# A minibinder against a DeoR/GlpR transcriptional regulator

The surface this binder covers is a patchwork of helix, strand and loop on a DeoR/GlpR transcriptional regulator from Pseudomonadota. One helix presents aliphatic side chains alongside a glutamate and a lysine. Nearby, a largely hydrophobic strand leads through a short loop into further strands, and a separate helical segment adds an arginine and a tyrosine.

The target sequence is: MIKAERQRLILGMLNGDGVVSVEQLAEKSGSSSITIRRDLIDLERQGRLNRTHGGATLVENLHAYARYEGGTYEDRTNTHVDRKRRIAARAAQLVSDGDSLLINAGSTTTAFARALVHHKNLQIVTNGLTVAIEVGKNPSFGVFVLAGILDTKKMATVFQPDSGDLRGIRAPAAFLGVVGVRIPDGPMMLTPQEARMNQAFIDASTEVTLLVDSSKFEAEAMYRIVPCERISRIVTDEGLSFSHREQMERLGIEVIVASDDRSLTEPD

The binder is a helical miniprotein of 71 residues, and it starts as: SKEELDEEEKQALEVLLKILRQFIQQAGMDPEEAEKKYEETKKEVLEAPPPEQIKAVQEAIDIYAKMPKKQ

Computed backbone of the complex, before any changes:
Amino acid sequence: MIKAERQRLILGMLNGDGVVSVEQLAEKSGSSSITIRRDLIDLERQGRLNRTHGGATLVENLHAYARYEGGTYEDRTNTHVDRKRRIAARAAQLVSDGDSLLINAGSTTTAFARALVHHKNLQIVTNGLTVAIEVGKNPSFGVFVLAGILDTKKMATVFQPDSGDLRGIRAPAAFLGVVGVRIPDGPMMLTPQEARMNQAFIDASTEVTLLVDSSKFEAEAMYRIVPCERISRIVTDEGLSFSHREQMERLGIEVIVASDDRSLTEPD
Amino acid sequence: SKEELDEEEKQALEVLLKILRQFIQQAGMDPEEAEKKYEETKKEVLEAPPPEQIKAVQEAIDIYAKMPKKQ
């Protein structure tokens, strides 16, 4: 089995089972344990998994965005804070008092939650604890956190596959951050687990708005959440190329570019 | 902050306690048992030194987030 096929097998088994051992991988691939350990080292350096003594586990870091983008969550947050703030502020203008919203976990959606400061009587469903903390500061909001395994590094719950919580929820709008957008394929995540969770948010909503900075259109990610036709709009920053904008608009996606607003980006 | 939570930390703690209550209520026990368990757990969190209360409630949330949901 060639290296590329073997590494796809490793990632496929890991994403299916959540954890794998060197022995399992060696047996399944027909490769030596030494070869498998080298592959795990390579994949860990790429940020695709976490090594353990006897194998590997899924990346369960709250700061997955920061590691993916070449730094800690804190470092990447500081680097992109201006873009995320502008996107969040513009997206907040799409929300009316009394709305029911589905909001996923992530740094951009946490900034969006923070930007809802002047709204009243929102009903919010999320798997992000940081989102819940921000919106929970407003006593008029109803906040529901989806149950699941808590990833304390991501500050997010990972849905149980059998959970019916979202099946009973109908909301007009979902606001989702994603790790990549490929045109014409759709929004992307790093793992099938994340893709499945975000598909559930989309299935429970009427309109889907992606909150993504322009760097996400160049990002490498493997797992499509849904086809582009399921996306209603994207809120992004001024770094979006005219070519990408035009392609999305041809697919029927509304593109909103958050303008540079000095009152939102410059402290007094 | 060493001896007290700042206002942002107090707000975070308040929201985290509401999340704790939600997860306890979703665990496989009846509503009266869930409310009693919530009050006991909240008391234990608030008895911790203030700098440790955020971590204490996060640990409690982790325990109940992993429990089976009530049918």

All structures and effects described here come from computation, not from experiment. Each design is compared with the parent sequence, meaning the best one so far, and every change is made in the binder. The starting sequence cannot be placed reliably on the target, so at the outset there are no trustworthy contacts to reason from.

## Positions 22, 23 and 26 on helix 1, and 62 on helix 3

If Q22->F is introduced, the predicted verdict for binding is impairment. The change replaces a polar amide on the binder's first helix with an aromatic ring. A phenylalanine can be valuable when it has somewhere to bury itself, but neither this design nor its parent settles into a dependable pose, so no contact accounts for the loss.

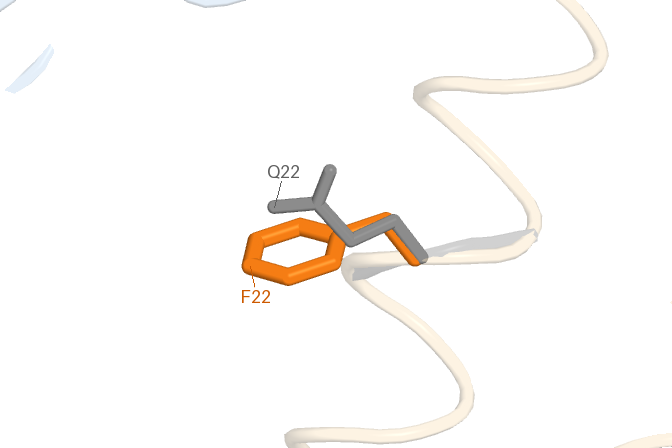
Q22->F with the two binders superposed, the old side chain in gray and the new in orange; target residues, blue in the close-ups, are too distant to be drawn here. The close-ups each come from a single predicted structure, whose polar contacts are dashed; the text goes by what most predictions agree on, which may be fewer bonds.

As for Q26->L, the binder is expected to hold the target more loosely. Position 26 lies one turn along the same helix, and leucine keeps roughly the bulk of glutamine while giving up its hydrogen bonding. The placement on the target stays uncertain, and the glutamine is kept.

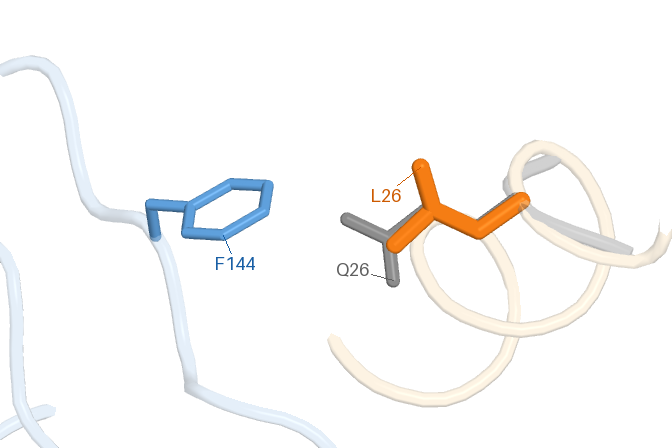
Q26->L with the two binders superposed, beside target F144.

Following Q22->N, the modelled complex is less stable. This is a conservative change, which keeps the amide and shortens its reach by one methylene. Side-chain length may therefore matter here, although without a reliable pose before or after, that is only a guess.

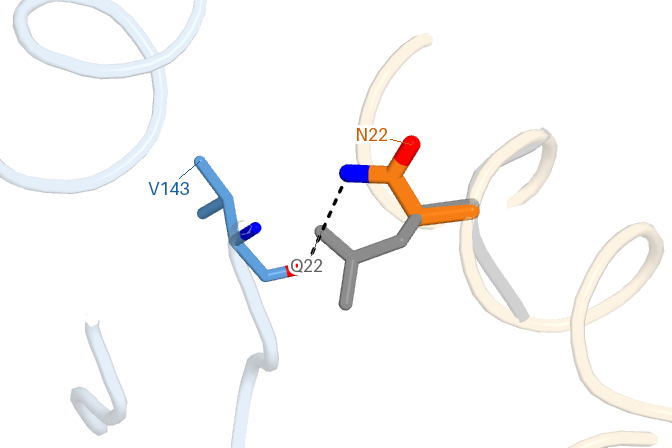
Q22->N with the two binders superposed, beside target V143.

If F23->L is made, predicted binding suffers. This helix 1 position remains hydrophobic but trades its flat ring for a smaller, branched group. Lost packing surface would be the usual suspect, but the binder's position is again too uncertain to say.

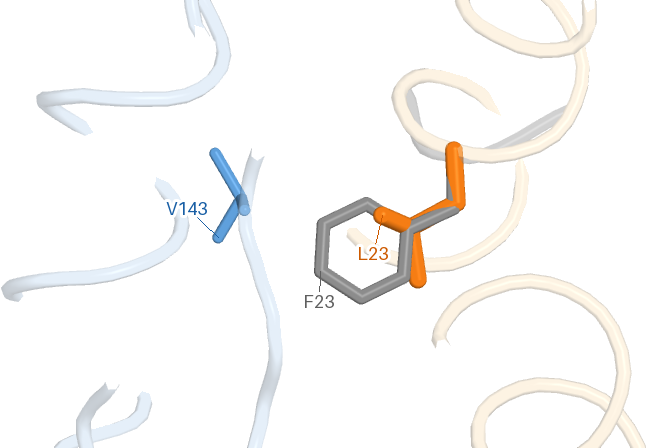
F23->L in an overlay of the two binders, with target V143.

With D62->V, the computed grip on the target is looser. Here the change is on helix 3, where it removes a negative charge and installs a beta-branched residue that helices generally accommodate poorly. Neither version gives a well-defined complex, so the two effects cannot be told apart.

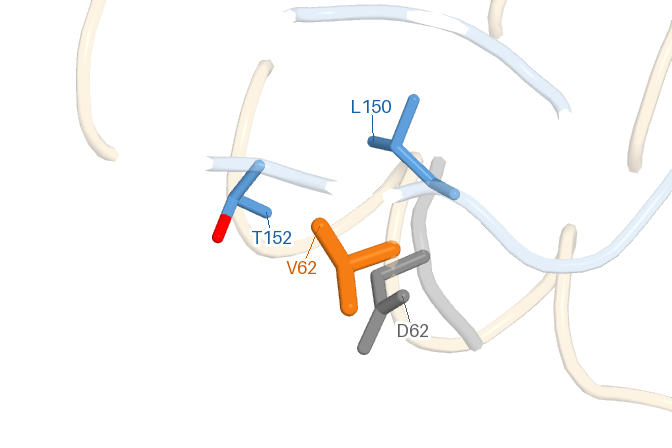
D62->V, shown with target L150 and T152.

Following Q22->Y, the complex is predicted to be less stable. Tyrosine offers a ring with a hydroxyl at its tip, restoring some of the hydrogen bonding that phenylalanine lacks. It too falls short of glutamine, and it brings no credible docking arrangement to interpret.

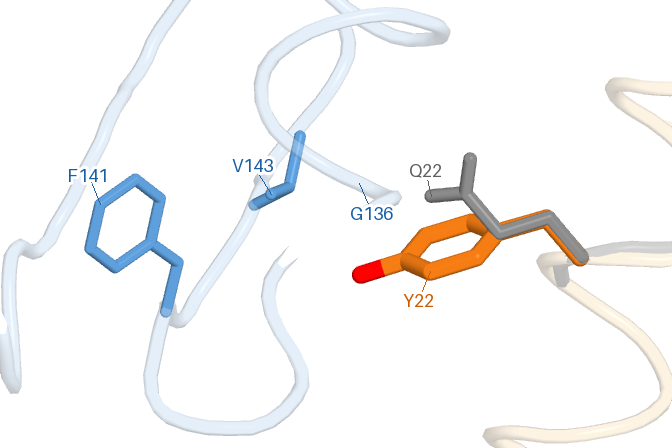
Q22->Y in an overlay of the two binders, with target G136, F141 and V143.

If Q22->R goes in, the expected result is weaker binding. Arginine is long, flexible and positively charged, quite unlike the other replacements at this site, yet the binder still has no settled position. The starting sequence remains the parent.

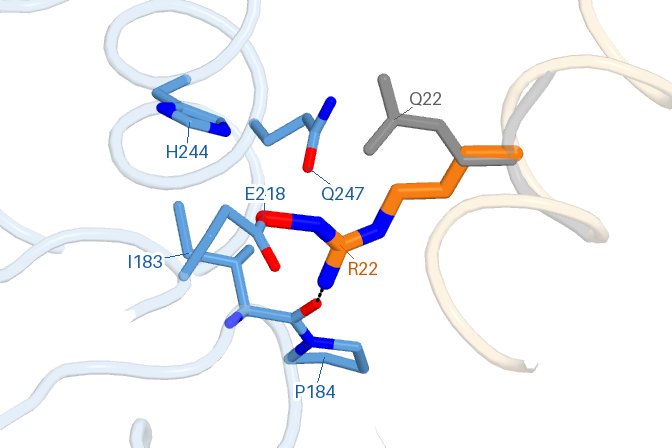
Q22->R with the two binders superposed, and target I183, P184, E218, H244 and Q247 drawn.

## The end of helix 3 and the tail

As for K66->A + K69->R, this design is predicted to bind more tightly, and it has a pose clear enough to read. Binder A66, near the end of helix 3, rests against target I149, while binder R69, in the following loop, forms a salt bridge with target D165.

A methyl group plausibly lets the helix approach a hydrophobic strand more closely than a lysine would, and arginine's guanidinium pairs well with a carboxylate. The two changes arrive together, however, so neither can take the credit alone. Both pass into the parent sequence.

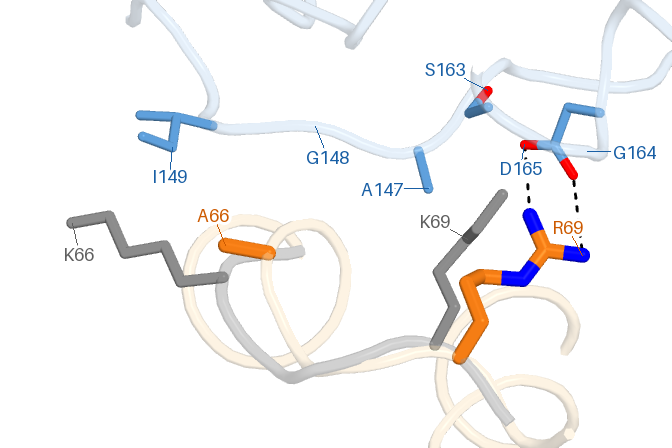
K66->A + K69->R, shown with target A147, G148, I149, S163, G164 and D165.

## Where helix 1 meets the target helix

Following E8->L, the modelled complex is much less stable. In the parent, binder E8 sits close to target E134, so removing one of two like charges might look helpful. With leucine, though, the binder loses its defined placement altogether. Target K137 is on the same stretch of helix, and a reasonable inference is that this charged neighbourhood suits a glutamate better than a hydrocarbon, despite the nearby acid. E8 stays.

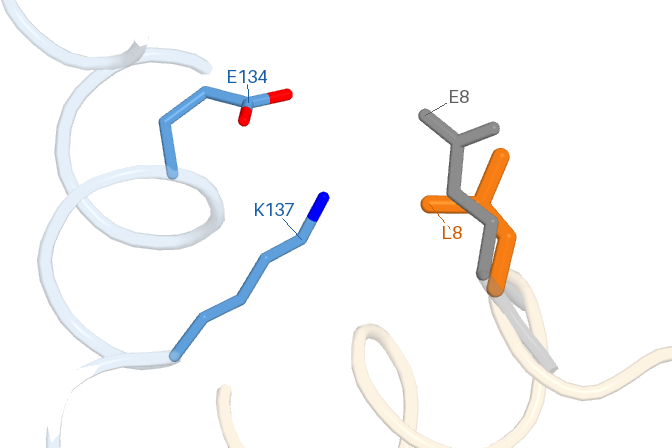
E8->L with the two binders superposed, beside target E134 and K137.

If V15->N is introduced, the prediction is a severe impairment of binding. Binder V15 lies against target I133 and G136, where the glycine's lack of a side chain leaves room for a compact hydrophobic group. Asparagine is similar in size but polar, and with it the pose becomes unreliable. The likely cost is that of taking an amide out of water and pressing it onto a nonpolar patch. The parent keeps its valine.

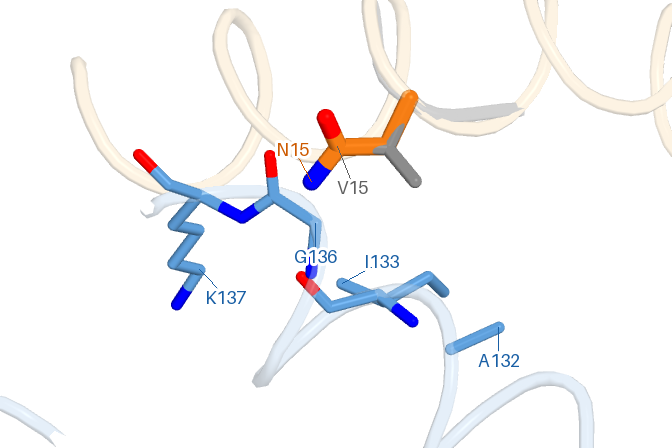
V15->N in an overlay of the two binders, with target A132, I133, G136 and K137.

## The middle of helix 3

With D62->K, the binder is predicted to hold the target far more tightly. The aspartate touches target L150, and so does the lysine, but the binder as a whole shifts on the surface. Lysine's methylene chain is probably a better neighbour for leucine than a short carboxylate is, since it can pack while leaving its charge in solvent. It also favors a helix more than aspartate or valine does.

That reading would fit the earlier loss with valine, which removes the acid without supplying the reach, although that design has a different parent. The unchanged contact partner does not by itself explain so large a gain. K62 is carried forward.

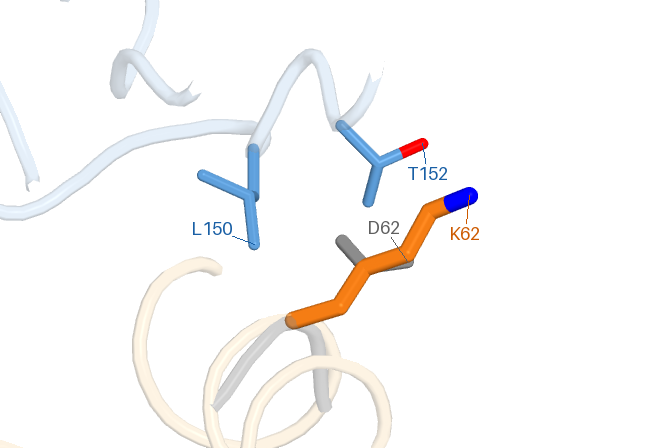
D62->K with the two binders superposed, beside target L150 and T152.

Following Q58->I, the computed complex is more stable. One turn back along helix 3, binder Q58 lies against target M155, whereas the isoleucine meets target Y68. A branched hydrocarbon is a natural partner for an aromatic ring, and it presumably packs there without the cost of desolvating an amide. I58 joins the parent sequence.

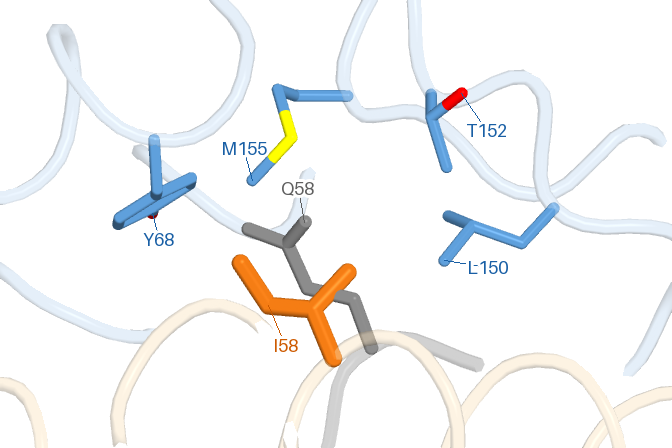
Q58->I, shown with target Y68, L150, T152 and M155.

## Along the target's strands

If Q22->V is made in this parent, predicted binding is badly impaired. This time the glutamine's role is visible: it leans on target F144 and forms a hydrogen bond to the backbone of target V145. Valine is shorter and has no side-chain donor or acceptor, and the design can no longer be placed with any certainty.

The site seems to need an amide at just this distance from the helix. That would also fit the earlier designs, since asparagine is shorter, arginine is longer and charged, and the aromatic residues have a very different shape, though their poses are too uncertain to confirm it.

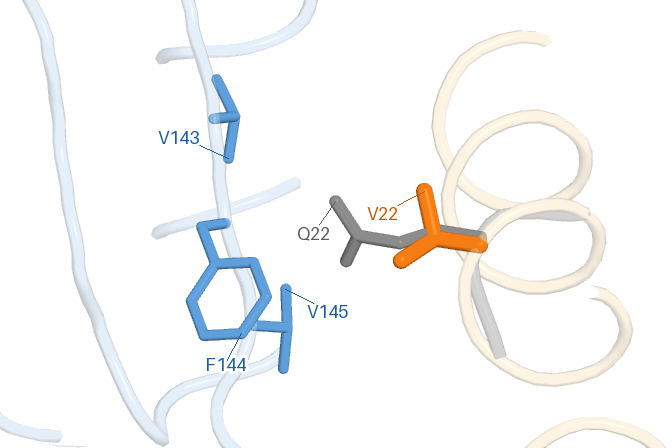
Q22->V in an overlay of the two binders, with target V143, F144 and V145.

As for I58->F, the binder is expected to bind more loosely. The phenylalanine gives up the isoleucine's contact with target Y68 and lies against target L129 and M155 instead. These are reasonable hydrophobic partners, so hydrophobicity alone appears insufficient. Both glutamine and phenylalanine meet M155, and both rank below isoleucine, which suggests that the fit against Y68 is what counts. I58 is retained.

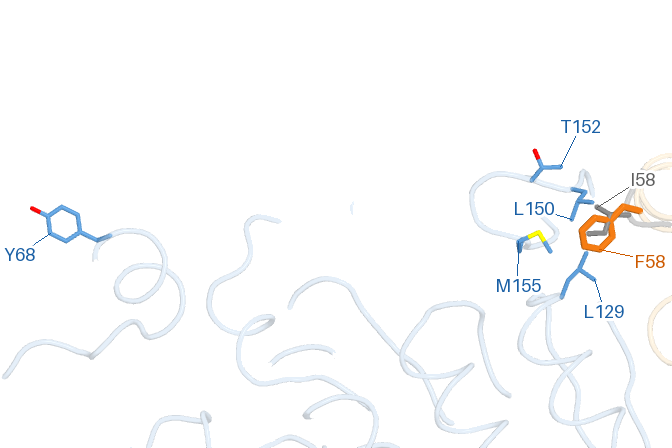
I58->F, shown with target Y68, L129, L150, T152 and M155.

Following Q22->I + F23->M, the predicted complex is far less stable. Binder I22 only grazes target V143, in place of the glutamine's packing against F144 and its hydrogen bond to the V145 backbone. Binder F23 spreads across target V145, L146 and A147, while the methionine reaches only V145.

The binder also moves, with consequences further along helix 1. Binder E8 is no longer near target E134, but it loses the salt bridge it makes with target K137 in this parent, and binder Q11 loses its contact with the same lysine. Positions 22 and 23 probably help set the lie of the whole helix, although the damage cannot be divided between the two changes. Neither is kept.

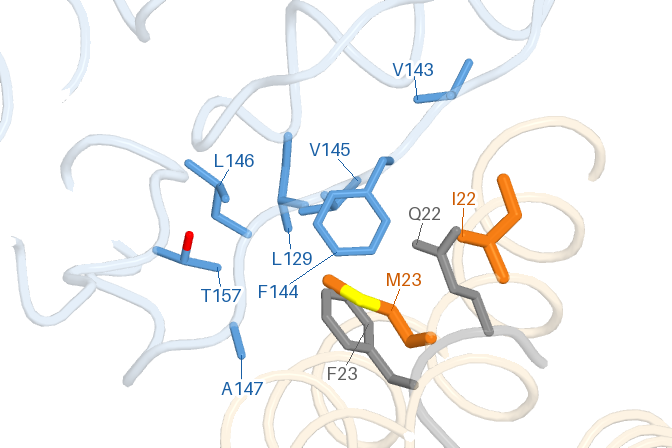
Q22->I + F23->M, shown with target L129, V143, F144, V145, L146, A147 and T157.

## The whole interface

The best design of the series carries Q58->I + D62->K + K66->A + K69->R, and its predicted binding is far better than that of the start.

Its sequence is: SKEELDEEEKQALEVLLKILRQFIQQAGMDPEEAEKKYEETKKEVLEAPPPEQIKAVIEAIKIYAAMPRKQ

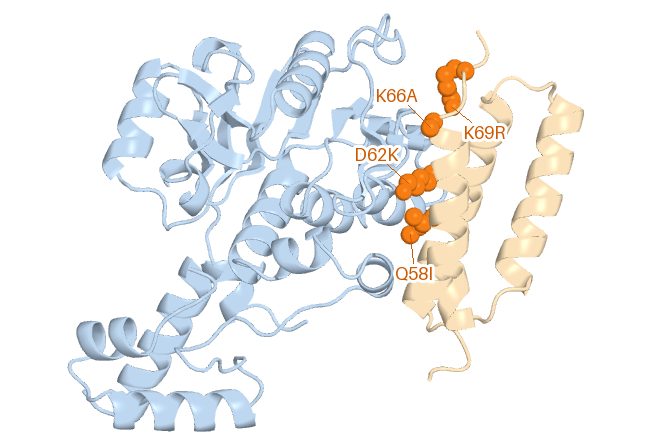
The final complex, with the target in pale blue, the binder in pale orange and the side chains that differ from the start as orange spheres.

This interface is modelled with confidence, and it is shared mainly between two binder helices. On helix 1, the predictions favor a compact hydrophobic residue at 15 against target I133 and G136, a glutamine at 22 to reach the backbone of target V145, and a glutamate at 8 to pair with target K137. They also favor phenylalanine at 23, over target V145 to A147, though the evidence is less direct. Binder Q26 rests on target F144 and is preferred to leucine in the starting sequence. Binder L16 and I19 extend the hydrophobic face, and binder E9 forms a salt bridge with target R67, but these positions are untested.

On helix 3, the predictions favor a branched aliphatic residue at 58 against target Y68 and a long lysine side chain at 62 beside target L150. Alanine at 66 and arginine at 69 are favored as a pair. This end of the binder comes close enough for a backbone hydrogen bond between its A65 and target G148, with binder A66 on target I149. In the final model, binder R69 lies against target A147, so its earlier salt bridge should not be taken as a requirement.

What the predictions disfavor is a polar amide in place of the valine at 15, a leucine in the charged surroundings of 8, an aromatic ring at 58, a short acidic or beta-branched residue at 62, and every replacement tried for the glutamine at 22.